The target was the conjugal transfer protein TraD from Alphaproteobacteria.

Target sequence: MTKTNLLEKRKRLEQRKNRLQQMEAALNVQERKNRTRKLIQLGGLVLKAHLADWDSNTLLGALLFIKEKGADPQQREAWSHKGGAAFGSEKTQSLLQRNKPQLS

Starting minibinder sequence: PPADFDELTEEQFSQFADELNNAVDEGGDEDAIRAILQRWLDKGYISEEEAAAAMIGAALLLRALQ

The two are predicted to dock like this:
């Protein structure tokens, strides 16, 4: 086994370490992007419902009340139909129904 | 229509998301978020509706983290 062969194996190991570190950084970036998309889409729902003027404590309290009532599946179906009608076509809330494909 | 930022390139959205996430993670206030959104709005990269949606979402997150 030559010295050159061992040097190439060590170089490949170092390259793999660097690649793993790059993959970890990319995963962190993608997770932050996903969070940002969800936050913005939820903010859009607040805006479309004309709740933008509500302070955060009042809005959170209203959402907690909605969560309590949402245990009834028929109530949730009625709300889903109302939301879909407000969008004028189909129920397409991508944050709630389907995430957009992750972009790399 | 919901804000979805379809007008941004993938690289532009990555930078936008990074600026917002860094401000939130570093304990920035609503003024810091508003300044970021105003810069992107002034450059024409986002609409007023998209800026308003992002402001609401980020403000709710800031409140939840404090």
């Amino acid at each position: 086994m030559t010295k050159t062969n061992l040097l190439e194996k060590r170089k490949r190991l170092e390259q793999r370490k660097n690649r793993l570190q790059q993959m970890e950084a990319a995963l962190n970036v993608q997770e932050r992007k996903n969070r940002t998309r969800k936050l913005i889409q939820l903010g859009g729902l607040v805006l479309k419902a004309h709740l933008a003027d509500w302070d955060s404590n009042t809005l959170l309290g209203a959402l907690l009340f909605i969560k309590e009532k949402g245990a009834d599946p028929q109530q949730r179906e009625a709300w889903s139909h109302k939301g879909g009608a407000a969008f004028g076509s189909e129920k397409t809330q991508s944050l709630l129904q389907r995430n957009k494909p992750q972009l790399s | 229509p919901p804000a979805d930022f379809d007008e941004l390139t993938e690289e532009q959205f990555s930078q936008f998301a990074d600026e917002l996430n860094n401000a939130v993670d570093e304990g920035g206030d609503e003024d810091a978020i508003r300044a970021i959104l105003q810069r992107w709005l002034d450059k024409g990269y986002i609409s007023e509706e998209e800026a308003a949606a992002a402001m609401i979402g980020a403000a709710l997150l800031l409140r939840a983290l404090q």

All structures and effects described here were computed, and none was confirmed by experiment.

The binder swap L60→N seemed to diminish predicted affinity relative to the starting sequence, which remained the template, the best design so far. L60, in the binder's third helix, had rested against target S56 and L59. The variant could not be placed reliably, perhaps because a polar amide was a poor partner for the target's leucine.

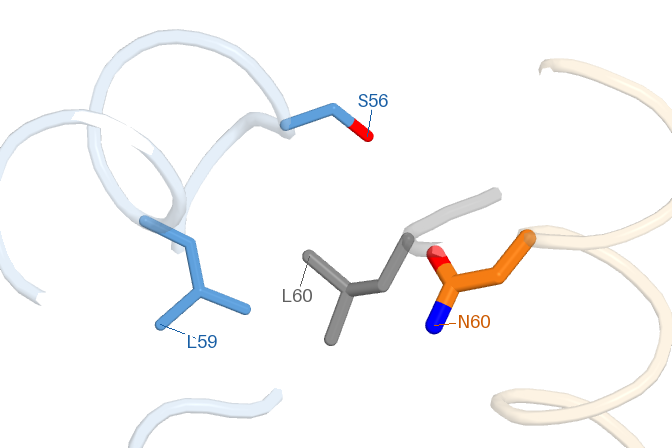
L60→N beside target S56 and L59, with the old side chain in gray, the new one in orange and target residues in blue. Dashes in these pictures mark polar contacts in a single prediction; the discussion ignores those that don't recur across predictions.

Judged against the template, the E10→F/L61→K design's predicted hold was looser. Binder E10 had only grazed target K33, whereas L61 had lain against target R35 and L39. No dependable binding mode emerged. A lysine beside R35 would have traded nonpolar contact for charge repulsion, although neither swap was tested alone.

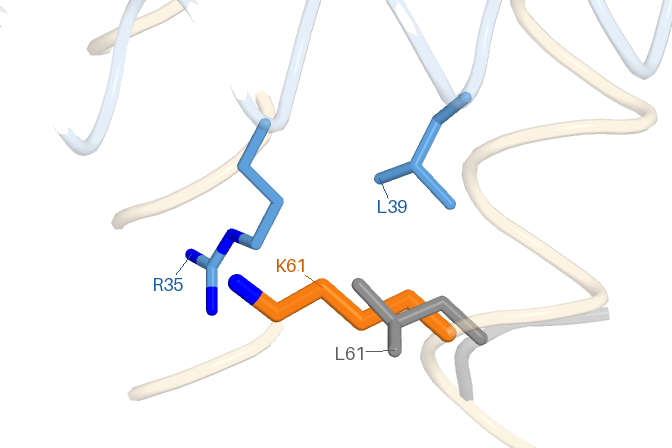
L61→K, overlaid on the template's pose, with target R35 and L39.

Modelling E10→M/A53→R suggested poorer binding to the target. Binder E10 had been marginal, but A53 had lightly touched target L39, I40, G43, G44 and L47. The new complex was uncertain; arginine may have been too large for so enclosed a position.

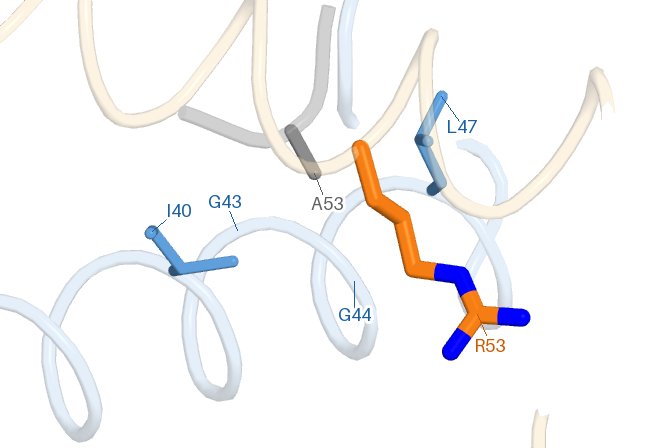
A53→R with target I40, G43, G44 and L47.

The E50→Y design was predicted to bind the target better, and became the template. The glutamate, in the third helix, had made no lasting contact, whereas the tyrosine settled against target I40. The binder shifted, and its N21 gained a backbone hydrogen bond to target R32. Covering the hydrophobic isoleucine with a ring plausibly accounted for the gain.

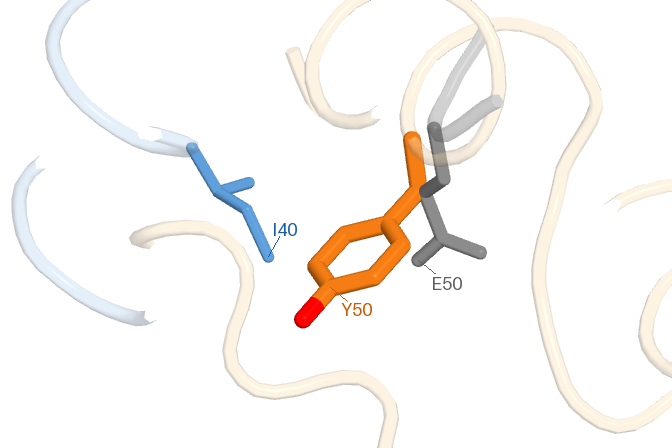
E50→Y with target I40.

S14→D/N21→W seemed to leave predicted affinity intact and was not kept. In the binder's first helix, D14 formed a salt bridge with target K33, which serine had only brushed. W21 retained contact with target R32 and a hydrogen bond to T36, and reached R35, but lacked the backbone bond to R32. Binder D18 also paired with R32 in the shifted complex, yet these additions brought no net benefit.

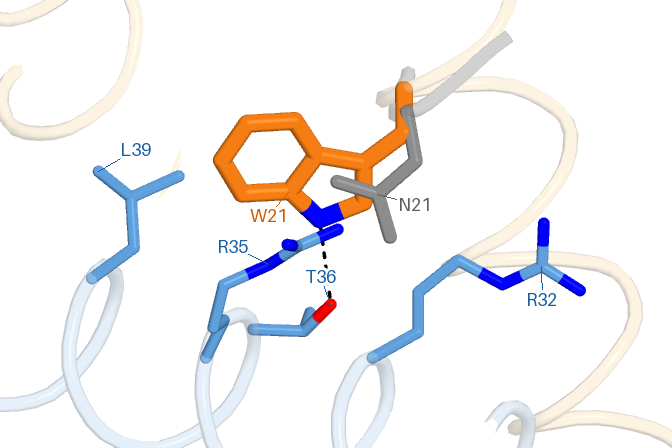
N21→W with target R32, R35, T36 and L39.

Compared with the template, the E49→M/A53→L design had a far looser computed hold and no trustworthy placement. Binder E49 had just reached target L47, while A53 had faced the stretch around target G43 and G44. Glycines let a neighboring helix approach closely, so leucine, like arginine before it, probably lacked room, though M49 may have contributed.

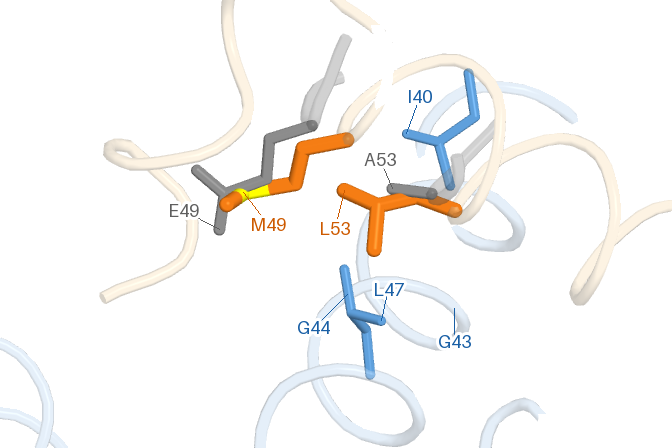
E49→M/A53→L with target I40, G43, G44 and L47.

The calculation for R63→Y suggested unchanged binding, and the template stood. Binder R63 had leaned on target S56 and hydrogen-bonded to N57; tyrosine found no steady partner. As the binder moved, its S14 and D18 engaged target K33 and its F13 left that residue. The arginine's contacts were apparently dispensable or compensated.

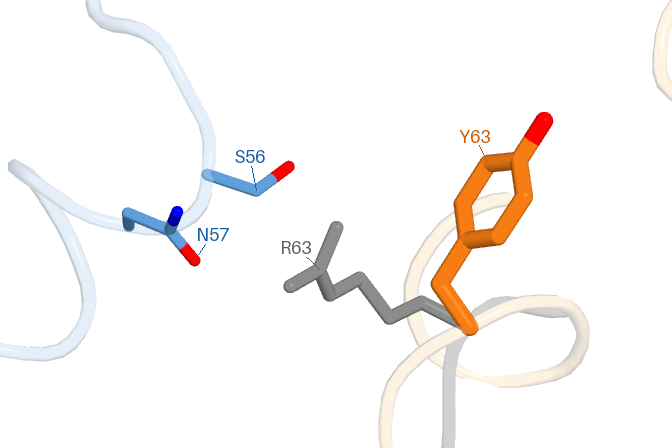
R63→Y with target S56 and N57.

The D6→S/F13→H design was expected to bind worse. Binder loop position 6 made no persistent contact before or after. In the first helix, F13 had spanned target K33, T36 and R37, but histidine reached only R37. The smaller, more polar ring was the likely cause, since the hydrocarbon stems of lysine and arginine offer a good surface for phenylalanine.

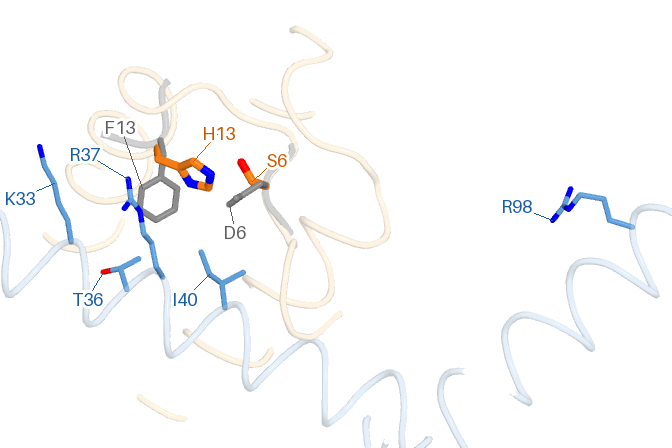
D6→S/F13→H with target K33, T36, R37, I40 and R98.

A17→I appeared to diminish computed affinity greatly. The binder's alanine had fitted against target K33 and T36, and with isoleucine no reliable complex was found. The gap between the helices was presumably too narrow for three extra carbons.

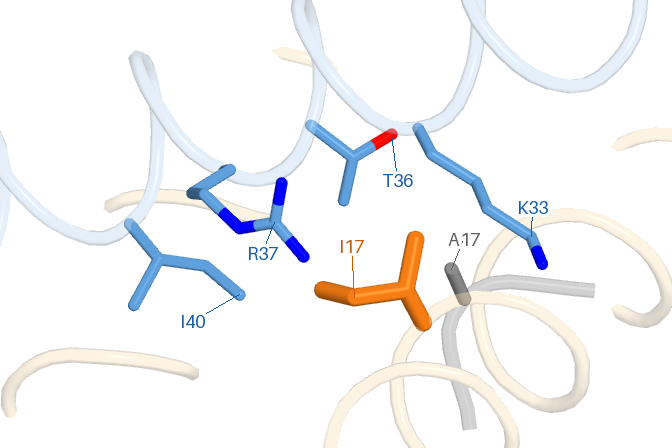
A17→I with target K33, T36, R37 and I40.

Set against the template, the D6→R/S14→D design's modelled hold was neither firmer nor looser, and the swaps were dropped. Binder D14 and D18 both gained salt bridges to target K33, but R6 brought a positive charge near target R37, where aspartate had made no steady contact. Attraction and repulsion may have cancelled, or the ion pairs may have been worth little in water.

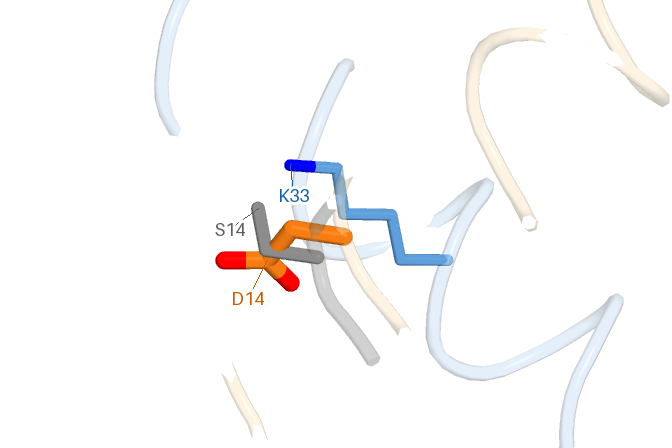
S14→D with target K33.

Modelling F5→Y/L61→A pointed to unchanged binding, so the template stayed. Either ring at binder loop position 5 lay against target G44. Alanine at 61 nearly lost the leucine's contact with target L39, while binder S14 and D18 gained polar links to target K33. This tolerance hinted that the earlier design with K61 had suffered from more than the loss of leucine.

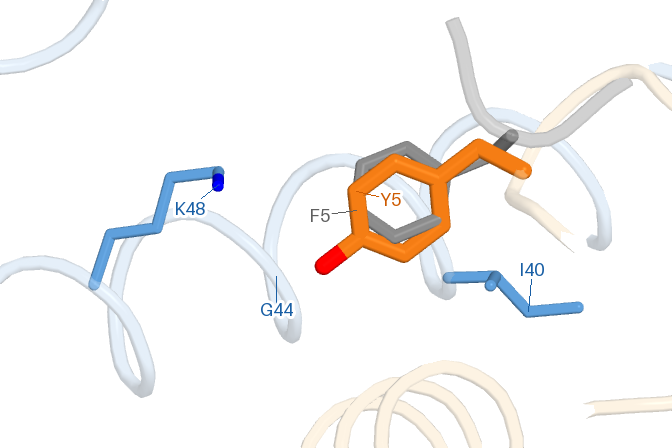
F5→Y with target I40, G44 and K48.

The A3→F/N21→S design was predicted to bind about as well, and was not carried forward. Binder loop position 3, previously unengaged, reached target G44 and F87. S21 stayed against target R32 but exchanged the asparagine's hydrogen bonds for one to R35, and binder D18 and N22 engaged R32 as the complex shifted. The contacts did not explain the lack of gain.

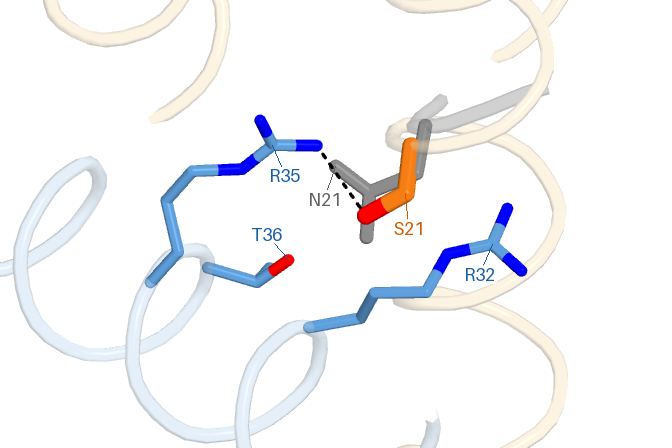
N21→S with target R32, R35 and T36.

F16→T seemed to lower predicted affinity. Binder F16 had reached from the first helix to target I40, and the variant's position was unresolved. A short, polar threonine probably could not cover that isoleucine, and may also have supported the binder's own core less well.

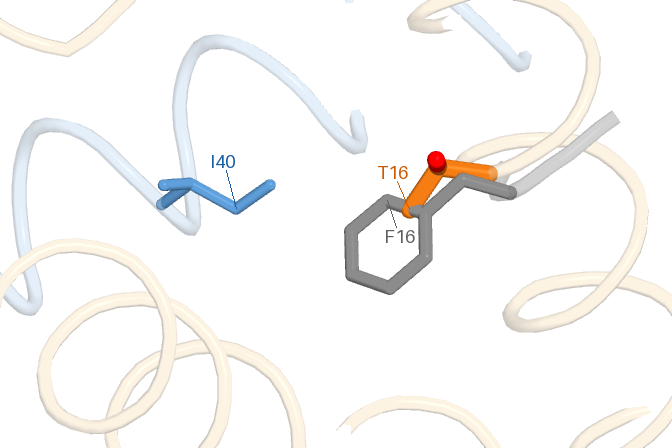
F16→T with target I40.

Relative to the template, the N21→F/E49→V design's predicted grip was much looser, with no credible arrangement of the chains. Binder N21 had contacted target R32 and T36, and E49 had skimmed target L47. Unlike asparagine, tryptophan or serine, phenylalanine could offer no side-chain hydrogen bond. However, both designs that replaced E49 fared very poorly, so the cause remained open.

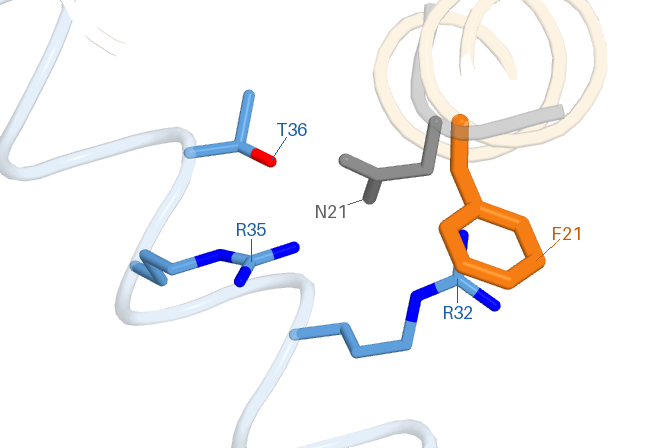
N21→F, overlaid on the template's pose, with target R32, R35 and T36.

The computation for A54→L suggested poorer binding. The methyl group of binder A54 had sat directly against target I40. Leucine gave no well-defined complex, probably because it overfilled a space that alanine already occupied.

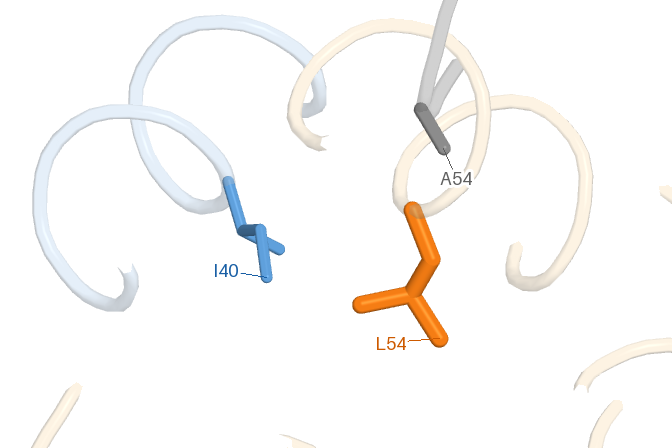
A54→L with target I40.

The I56→V/A58→Y design bound better in the prediction and became the template. Binder V56 kept target G43, V46 and L47 but gave up A52. Where A58 had made no steady contact, tyrosine lay against target T36 and L39 and hydrogen-bonded to T36. With a shift of the binder, its N22 gained a hydrogen bond to target R32, while its N21 lost packing and a backbone bond there. Tyrosine's pairing of ring and hydroxyl was the likelier source of the gain, though it was not isolated.

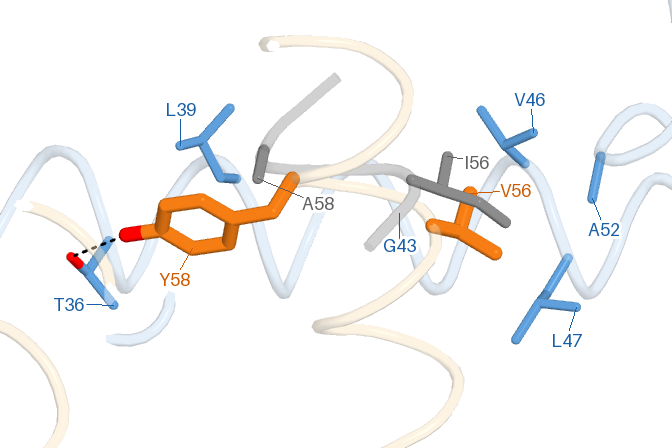
I56→V/A58→Y with target T36, L39, G43, V46, L47 and A52.

A17→V/L61→Y seemed to enhance predicted affinity, and both swaps entered the template. Binder V17 added target R32 to the alanine's contacts with K33 and T36. Y61 kept the leucine's contact with target L39 and also lay along R35, hydrogen-bonding to it. The binder moved, bringing its F16 onto target T36 and its N21 back against R32, at the cost of a salt bridge from its E10 to target R37 and a bond from N21 to the R32 backbone. Valine, one carbon smaller, may have fitted where isoleucine had not, but the template had changed and Y61 could have supplied the benefit.

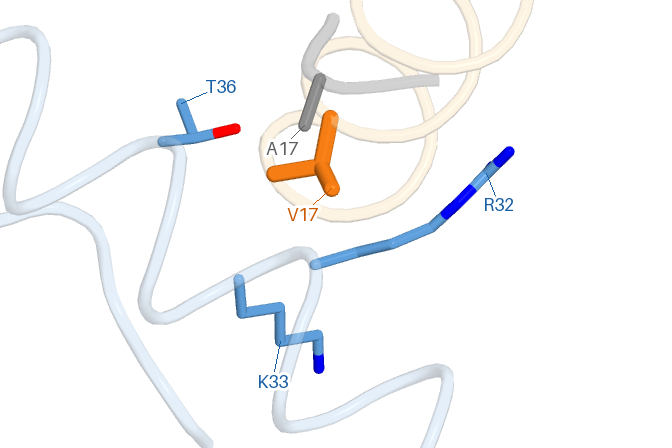
A17→V with target R32, K33 and T36.

Judged against this template, the G57→L design's computed hold was far looser. Binder G57 had made glancing contact with target L39 and G43, and the variant could not be positioned with any certainty. Two facing glycines leave little space, so leucine probably forced the helices apart.

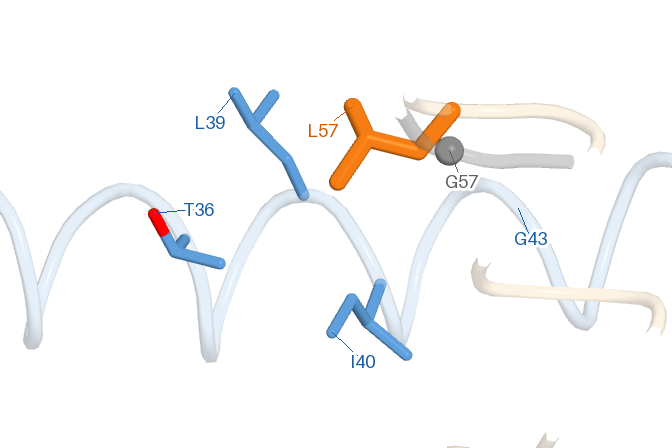
G57→L with target T36, L39, I40 and G43.

Modelling Y58→Q/Y61→W suggested weaker binding. Binder Q58 scarcely reached target T36 and L39, and the hydrogen bond to T36 disappeared. W61 still covered target R35 and L39 but made no hydrogen bond. In the shifted complex, binder F16 left T36, and binder D18 and N22 released target R32. One or both tyrosines evidently suited this partly polar surface better than their replacements.

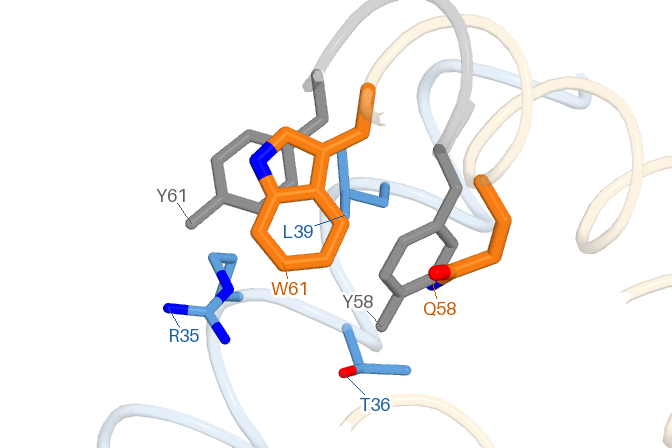
Y58→Q/Y61→W with target R35, T36 and L39.

The best design overall carried A17→V/E50→Y/I56→V/A58→Y/L61→Y. It was predicted to bind far better than the starting sequence, with a confidently modelled interface.

Final sequence: PPADFDELTEEQFSQFVDELNNAVDEGGDEDAIRAILQRWLDKGYISEEYAAAAMVGYALYLRALQ

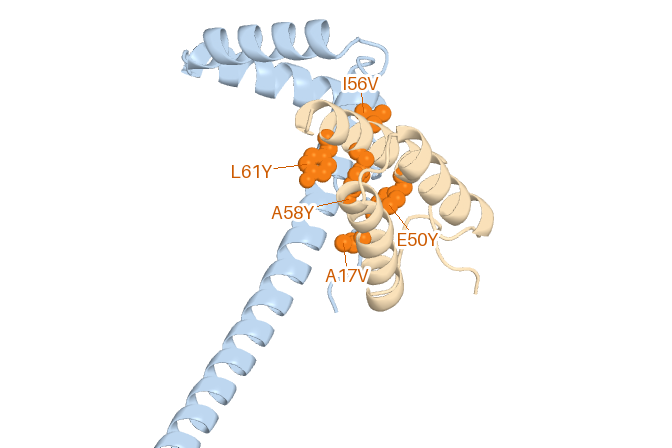
The final complex, with the target in pale blue, the binder in pale orange and side chains that differ from the start as orange spheres.

The predictions favored a binder that laid its first and third helices along the target from R32 to L47. In the third helix they favored tyrosine at 50, covering target I40, and designs with tyrosines at 58 and 61, whose rings met target L39 while hydrogen-bonding to T36 and R35. Aliphatic side chains at binder 56 and 60 matched target V46, L47 and L59. In the first helix they favored phenylalanines at 13 and 16 and a compact residue at 17. A hydrogen-bonding side chain at binder 21, with D18, N22 and D25, complemented the region around target R32, although extra salt bridges to target K33 brought no evident gain.

The predictions argued against polar replacements for binder F13, F16 or L60, and advised caution in replacing E49 or placing a positive charge near target R35. Above all, they disfavored bulk where the helices approached closely: isoleucine at binder 17, leucine at 54 or 57, and probably large side chains at 53.